The surface that this minibinder covered, on the CBM2 domain of endoglucanase A from Clostridium longisporum, was a stretch of mostly polar strands bordered by loops bearing tryptophans. The structures and binding changes described here were all predictions from a computational model, and none was observed in an experiment.

The target sequence was: TTTPTDNEKISITSKINDWGGAYQADFTLKNNTSSDINNWSFKIKKNDIVFTNYWDVKITEENGYYVVTPQAWKTTILANSSIVISIQGTGKVISNFEYKFD

The starting binder, 63 residues long, was: SMLPIDVFKKMAEAPEEEKEATADELIEEVKREAKENPEHADVFNLMVKNLEEFRAYLRKKNS

The predicted pose of the binder on its target:
Amino acid sequence: TTTPTDNEKISITSKINDWGGAYQADFTLKNNTSSDINNWSFKIKKNDIVFTNYWDVKITEENGYYVVTPQAWKTTILANSSIVISIQGTGKVISNFEYKFD
Amino acid sequence: SMLPIDVFKKMAEAPEEEKEATADELIEEVKREAKENPEHADVFNLMVKNLEEFRAYLRKKNS
């Protein structure tokens, strides 16, 4: 079950498509509020994850986390709506990402 | 055939002034790949949607 998201206005889920040696993680970011969200961001615990290719986002590293932020055409998640971003990776496929918001 | 990883690589490699034309070309190629690779169609269809958003952004920015 999910807990109330008063402190987490965005819910994140993931879907993995694995080609062996490489994969694509599709993250769905849902805005659970009645107001548009502009310039969202979230973090993914880095662990042994190696992200290699992406287009709709910028990824930097900070304190053991990948910091994911939007490119100019992906900054807005409309009220009660979702967007999907795709990030490609290599190595061991990870299906249980650990997210953090700051 | 085109792999999903090749789509992002081709976009990244294109010079900025060629990004819109590259997106046009890739959208058509990825639509064809979605049709020819039904097991991976959801990945390719998502790529099409995201490329179309990028292309729309470029067209608005450049108008």
């Amino acid at each position: 079950t999910t807990t109330p998201t008063d402190n987490e206005k965005i819910s994140i889920t993931s879907k993995i498509n694995d080609w062996g040696g490489a994969y694509q993680a599709d993250f769905t970011l849902k805005n659970n509020t009645s107001s548009d969200i502009n310039n969202w961001s979230f973090k993914i615990k880095k662990n042994d994850i190696v992200f290699t290719n992406y287009w709709d986002v910028k990824i930097t590293e900070e304190n053991g986390y990948y910091v994911v932020t939007p490119q100019a055409w992906k900054t807005t998640i409309l009220a009660n709506s979702s967007i999907v971003i795709s990030i490609q990776g290599t190595g061991k496929v990870i299906s249980n990402f650990e997210y953090k918001f700051d | 055939s085109m792999l999903p990883i090749d789509v992002f690589k081709k976009m990244a490699e294109a010079p900025e002034e060629e990004k819109e034309a590259t997106a046009d070309e890739l959208i058509e190629e990825v639509k064809r790949e979605a049709k020819e690779n039904p097991e991976h169609a959801d990945v390719f269809n998502l790529m099409v949607k995201n490329l179309e958003e990028f292309r729309a952004y470029l067209r608005k920015k450049n108008s």

From the binder's first helix, P4 lay against target W19, M11 met target W55, and F8 nestled among target N53, Y54, W55, S86 and Q88. From its third helix, F54 and Y57 rested on target W73, while D42 and E53 formed salt bridges with target K15 and K74, respectively. Each new design was made from the best one so far, which I call the parent.

We began with N to K at position 50, in the third helix, and predicted binding stayed about the same. The asparagine had hydrogen-bonded to target D56 and K74. The lysine made a salt bridge with D56 and hydrogen bonds to target S86 and the V84 backbone, but it also brought a positive charge near K74. Attraction and repulsion may have roughly cancelled, and the parent stayed.

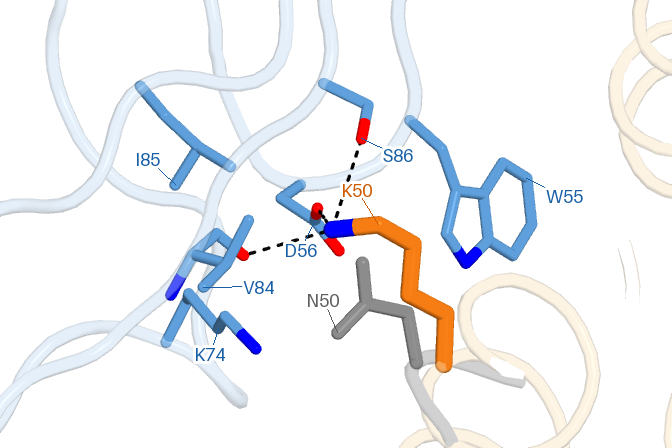
N to K at position 50 is shown near target D56, K74 and S86, with the old side chain gray, the new one orange and the target's residues blue. Only one of the repeated predictions is pictured each time, with dashes for its possible hydrogen bonds; a bond that most other predictions lack is treated as absent in the text.

The next design combined V to T at position 43, M to F at position 47 and N to K at position 50, all in the third helix. It came out about level in the prediction and was not kept. Binder F47 gained a contact with target Q24, but T43 only grazed target N17, where the valine had packed, and binder D42 lost its salt bridge. Gains and losses perhaps balanced.

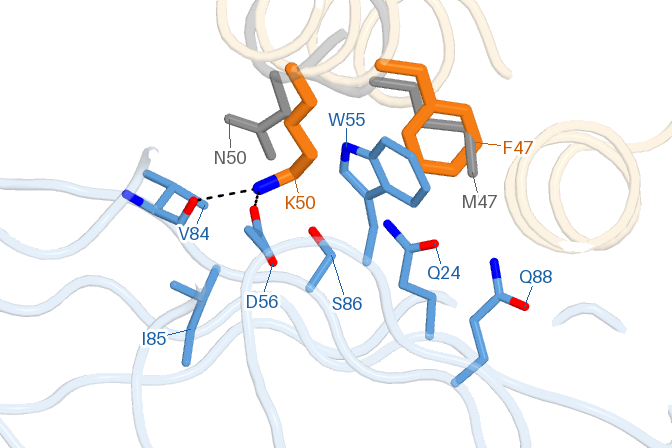
N to K at position 50 and M to F at position 47 are shown with target Q24, W55 and D56.

Then came M to I at position 11, in the first helix, which was predicted to weaken binding. Both side chains lay against target W55, so the contacts did not explain the drop. Flexible methionine may have fitted the ring better than branched isoleucine, and it was retained.

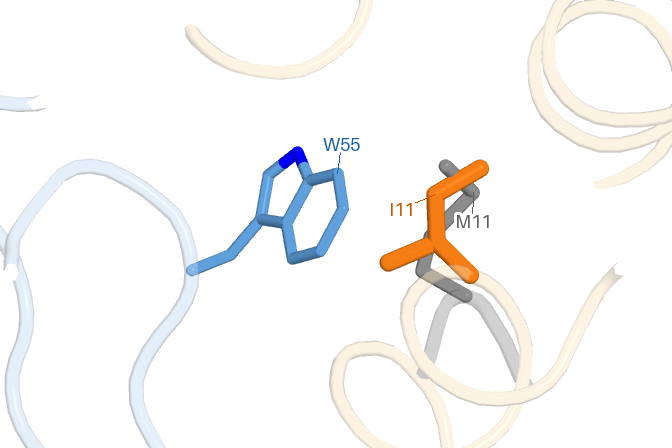
M to I at position 11 is shown beside target W55.

With M to S at position 47, the design was predicted to bind worse and was set aside. The methionine had only brushed target Q24 and Q88, and the serine made no lasting contact. Binder F8, however, lost its packing against target N53 and Q88, suggesting that M47 helped indirectly, by supporting its neighbours.

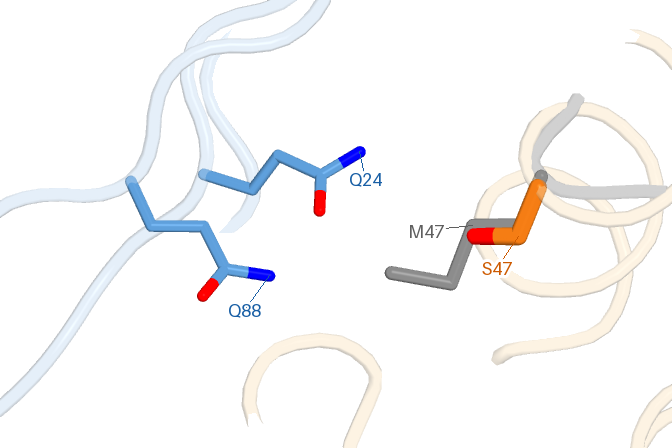
M to S at position 47 is shown with target Q24 and Q88.

Changing F to P at position 54, in the third helix, left the design far behind in the prediction, so the parent stood. The proline still touched target W55 and W73, as the phenylalanine had, but binder F8 came away from target N53, Y54 and W55. Proline lacks both an aromatic face and the backbone hydrogen that a helix uses, so it probably disturbed more than its own site.

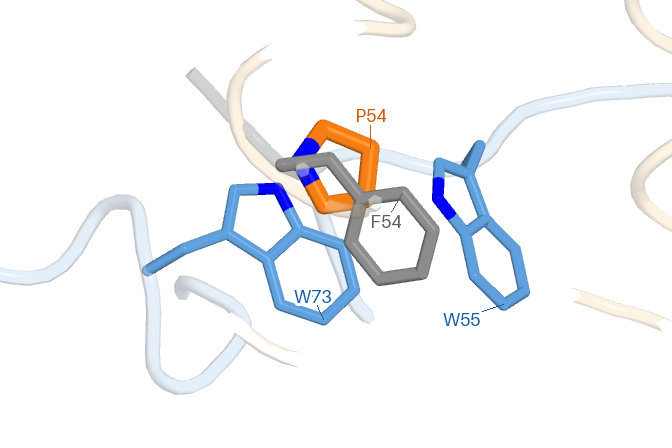
F to P at position 54 is shown with target W55 and W73.

The mutation H to S at position 40, in a binder loop, was predicted to strengthen binding slightly, and this design became the parent. The histidine had made glancing contact with target W19, and the serine had no steady partner on the target. Those contacts offered no clear reason for the small gain.

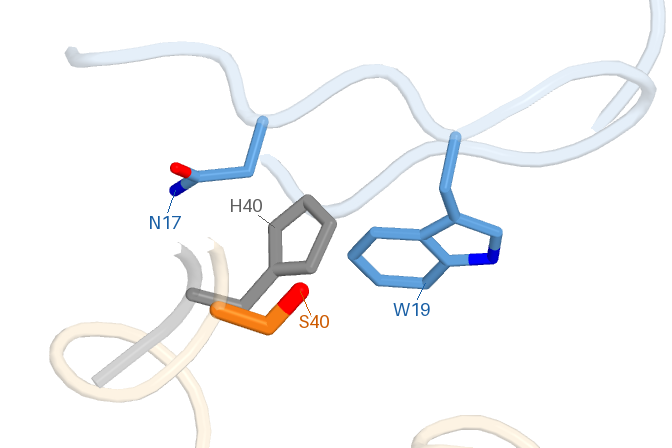
H to S at position 40 is shown near target N17 and W19.

On that background, N to W at position 50 was predicted to bind far worse and was dropped. The tryptophan pressed against target W55 and D56 but gave up the hydrogen bonds to D56 and K74. Binder P4 also lost its backbone hydrogen bond with target Q88. The ring was probably too bulky for this polar site.

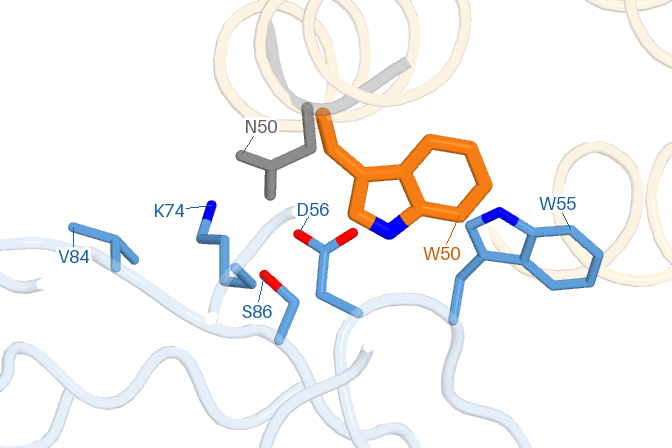
N to W at position 50 is shown with target W55, D56 and K74.

Another design changed the third helix with L to R at position 46, N to H at position 50 and F to Y at position 54. It came out ahead in the prediction, and all three mutations were carried forward. Binder R46 kept the leucine's contact with target V84 but not with D26. H50 hydrogen-bonded to target D56 and S86, leaving K74, and leaned on target I85. The new tyrosine preserved the packing against target W55 and W73. A compact polar ring plausibly suited position 50, but no single mutation could be given the credit.

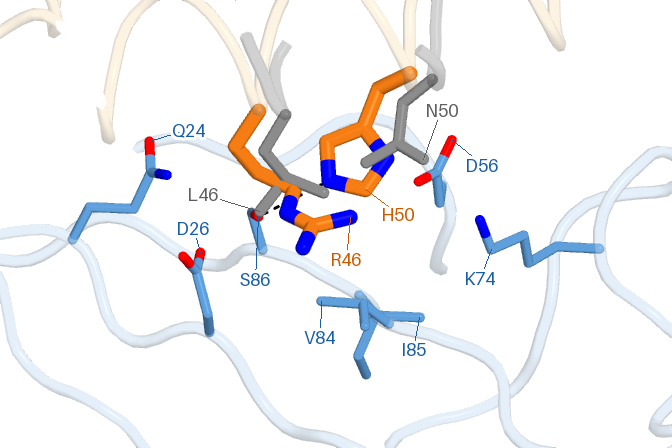
N to H at position 50 and L to R at position 46 are shown with target D26, D56, V84 and S86.

Back in the first helix, F to E at position 8 together with M to L at position 11 was predicted to weaken binding greatly, and neither was kept. Of the phenylalanine's partners, the glutamate held only target N53, while the leucine lost the methionine's contact with target W55. A charged group was probably a poor cover for this partly aromatic patch, though either mutation could have contributed.

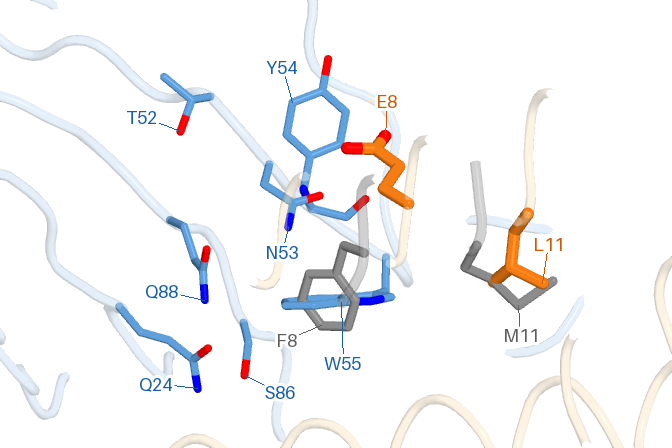
F to E at position 8 and M to L at position 11 are shown with target N53, Y54 and W55.

A design with only F to L at position 8 came out behind in the prediction, leaving the parent in place. The leucine still reached target N53, Y54, W55 and Q88, but no longer S86. Being hydrophobic was apparently not enough, and the site seemed to prefer a broad, flat ring.

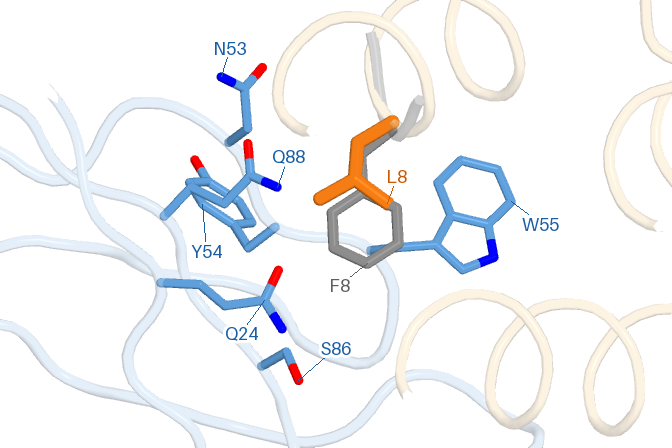
F to L at position 8 is shown with target N53, Y54, W55, S86 and Q88.

Next were A to F at position 12 and Y to V at position 54. This design was predicted to bind far worse and was discarded. The alanine had skimmed target W55, and the larger F12 found no stable contact. The valine touched target W73 but, unlike the tyrosine, missed W55. Losing the ring at binder position 54 was a likely cause, although the effects were not separated.

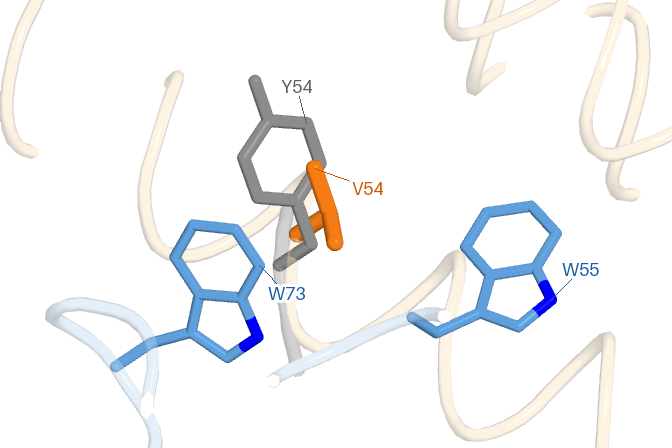
Y to V at position 54 is shown with target W55 and W73.

Pairing I to Y at position 5, in the first helix, with Y to F at position 54 was predicted to weaken binding, so the parent remained. The isoleucine had rested on target W19. Its replacement lay instead against target A22, T52, N53 and T90, hydrogen-bonding to T52 and N53, while binder F54 kept target W55 and W73. New contacts thus guaranteed nothing. The cost may have come from leaving W19, from removing the hydroxyl at position 54, or from both.

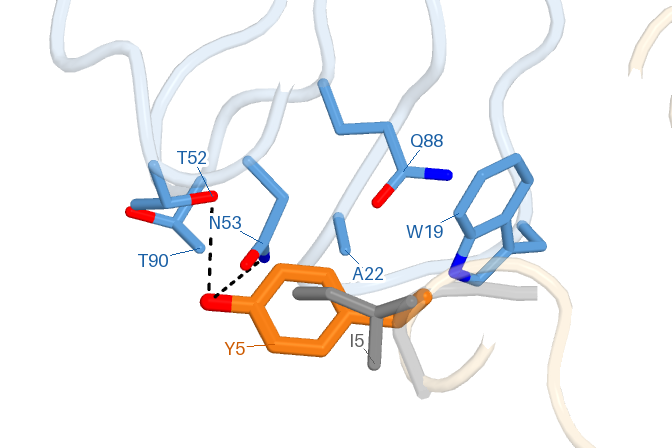
I to Y at position 5 is shown with target W19, A22, T52, N53 and T90.

The mutation Y to P at position 54 came out far behind in the prediction and was not adopted. The tyrosine had lain against target W55 and W73, but with proline the binder could not be placed reliably, so there were no new contacts to interpret. A lost ring and a strained helix were again plausible causes.

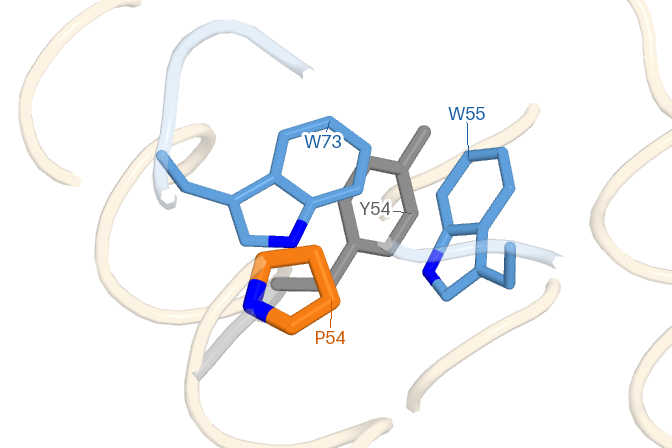
Y to P at position 54 is shown with target W55 and W73.

With F to Y at position 8 and K to P at position 9, the design was predicted to bind better, and it became the parent. Binder Y8 stayed on target N53, Y54 and W55 while giving up S86 and Q88. P9 settled against target N53, which the lysine had hardly reached. Proline was evidently tolerated at this point in the first helix, but which mutation brought the gain remained unresolved.

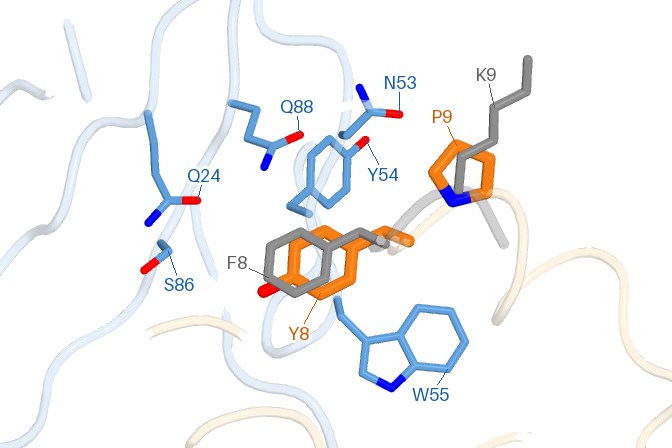
F to Y at position 8 and K to P at position 9 are shown with target N53, Y54 and W55.

Changing D to E at position 42, in the third helix, left predicted binding essentially unchanged, and the aspartate stayed. Both acids formed a salt bridge with target K15. The longer glutamate also approached the negative charge of target D26, and its extra reach seemed to buy nothing.

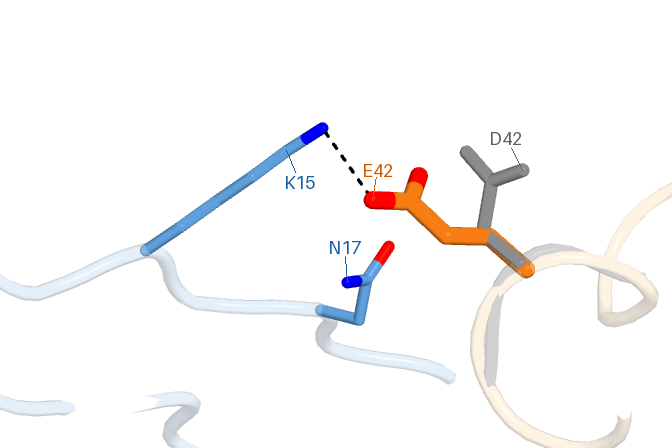
D to E at position 42 is shown with target K15 and N17.

A design carrying P to T at position 9 and Y to L at position 54 was predicted to bind far worse and was not kept. The threonine only brushed target N53, where the proline had packed. The leucine held target W73 but lost W55, just as valine had. That echo suggested a need for a ring at position 54, though removing P9 may also have mattered.

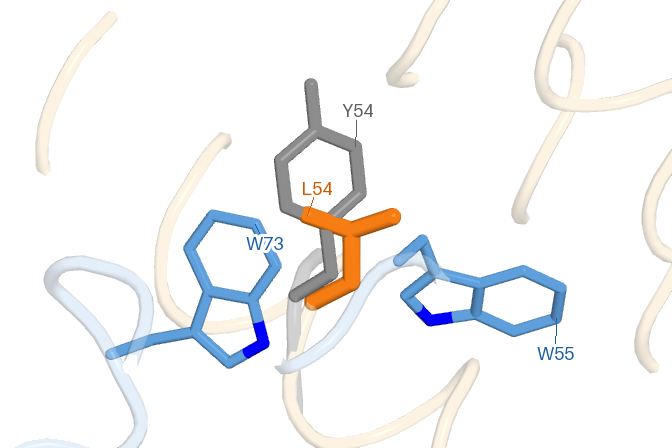
Y to L at position 54 is shown with target W55 and W73.

The best design overall therefore carried Y8, P9, S40, R46, H50 and Y54. It was predicted to bind far better than the starting binder, and its interface was modelled with confidence.

Its sequence was: SMLPIDVYPKMAEAPEEEKEATADELIEEVKREAKENPESADVFNRMVKHLEEYRAYLRKKNS

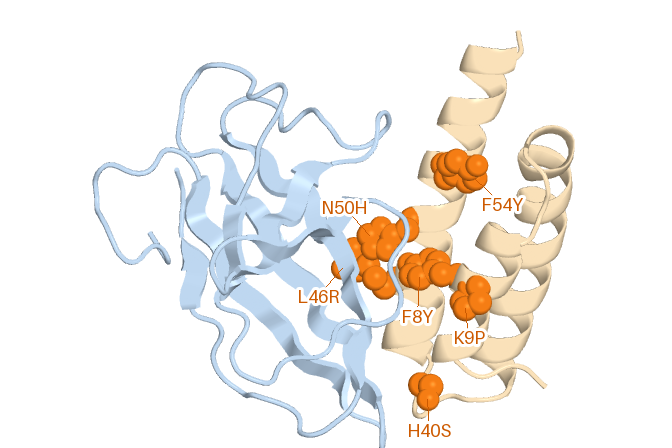
The whole final complex is shown with the target pale blue, the binder pale orange and the side chains that differ from the start as orange spheres.

So what did this target want from a binder? Above all, the predictions favored aromatic rings at binder positions 8 and 54, the first against target N53, Y54 and W55, the second spanning target W55 and W73. At position 50 they favored a polar side chain able to bond with target D56, with histidine in the best design. They preferred methionine to isoleucine at position 11 and to serine at position 47, and slightly preferred serine to histidine at position 40. Around that core, the best design kept P4 and I5 on target W19, P9 on target N53, Y57 on target W73, and acids at positions 42 and 53 facing target K15 and K74. The designs that the predictions disfavored included those with proline or an aliphatic residue at position 54, leucine or glutamate at position 8, or tryptophan at position 50.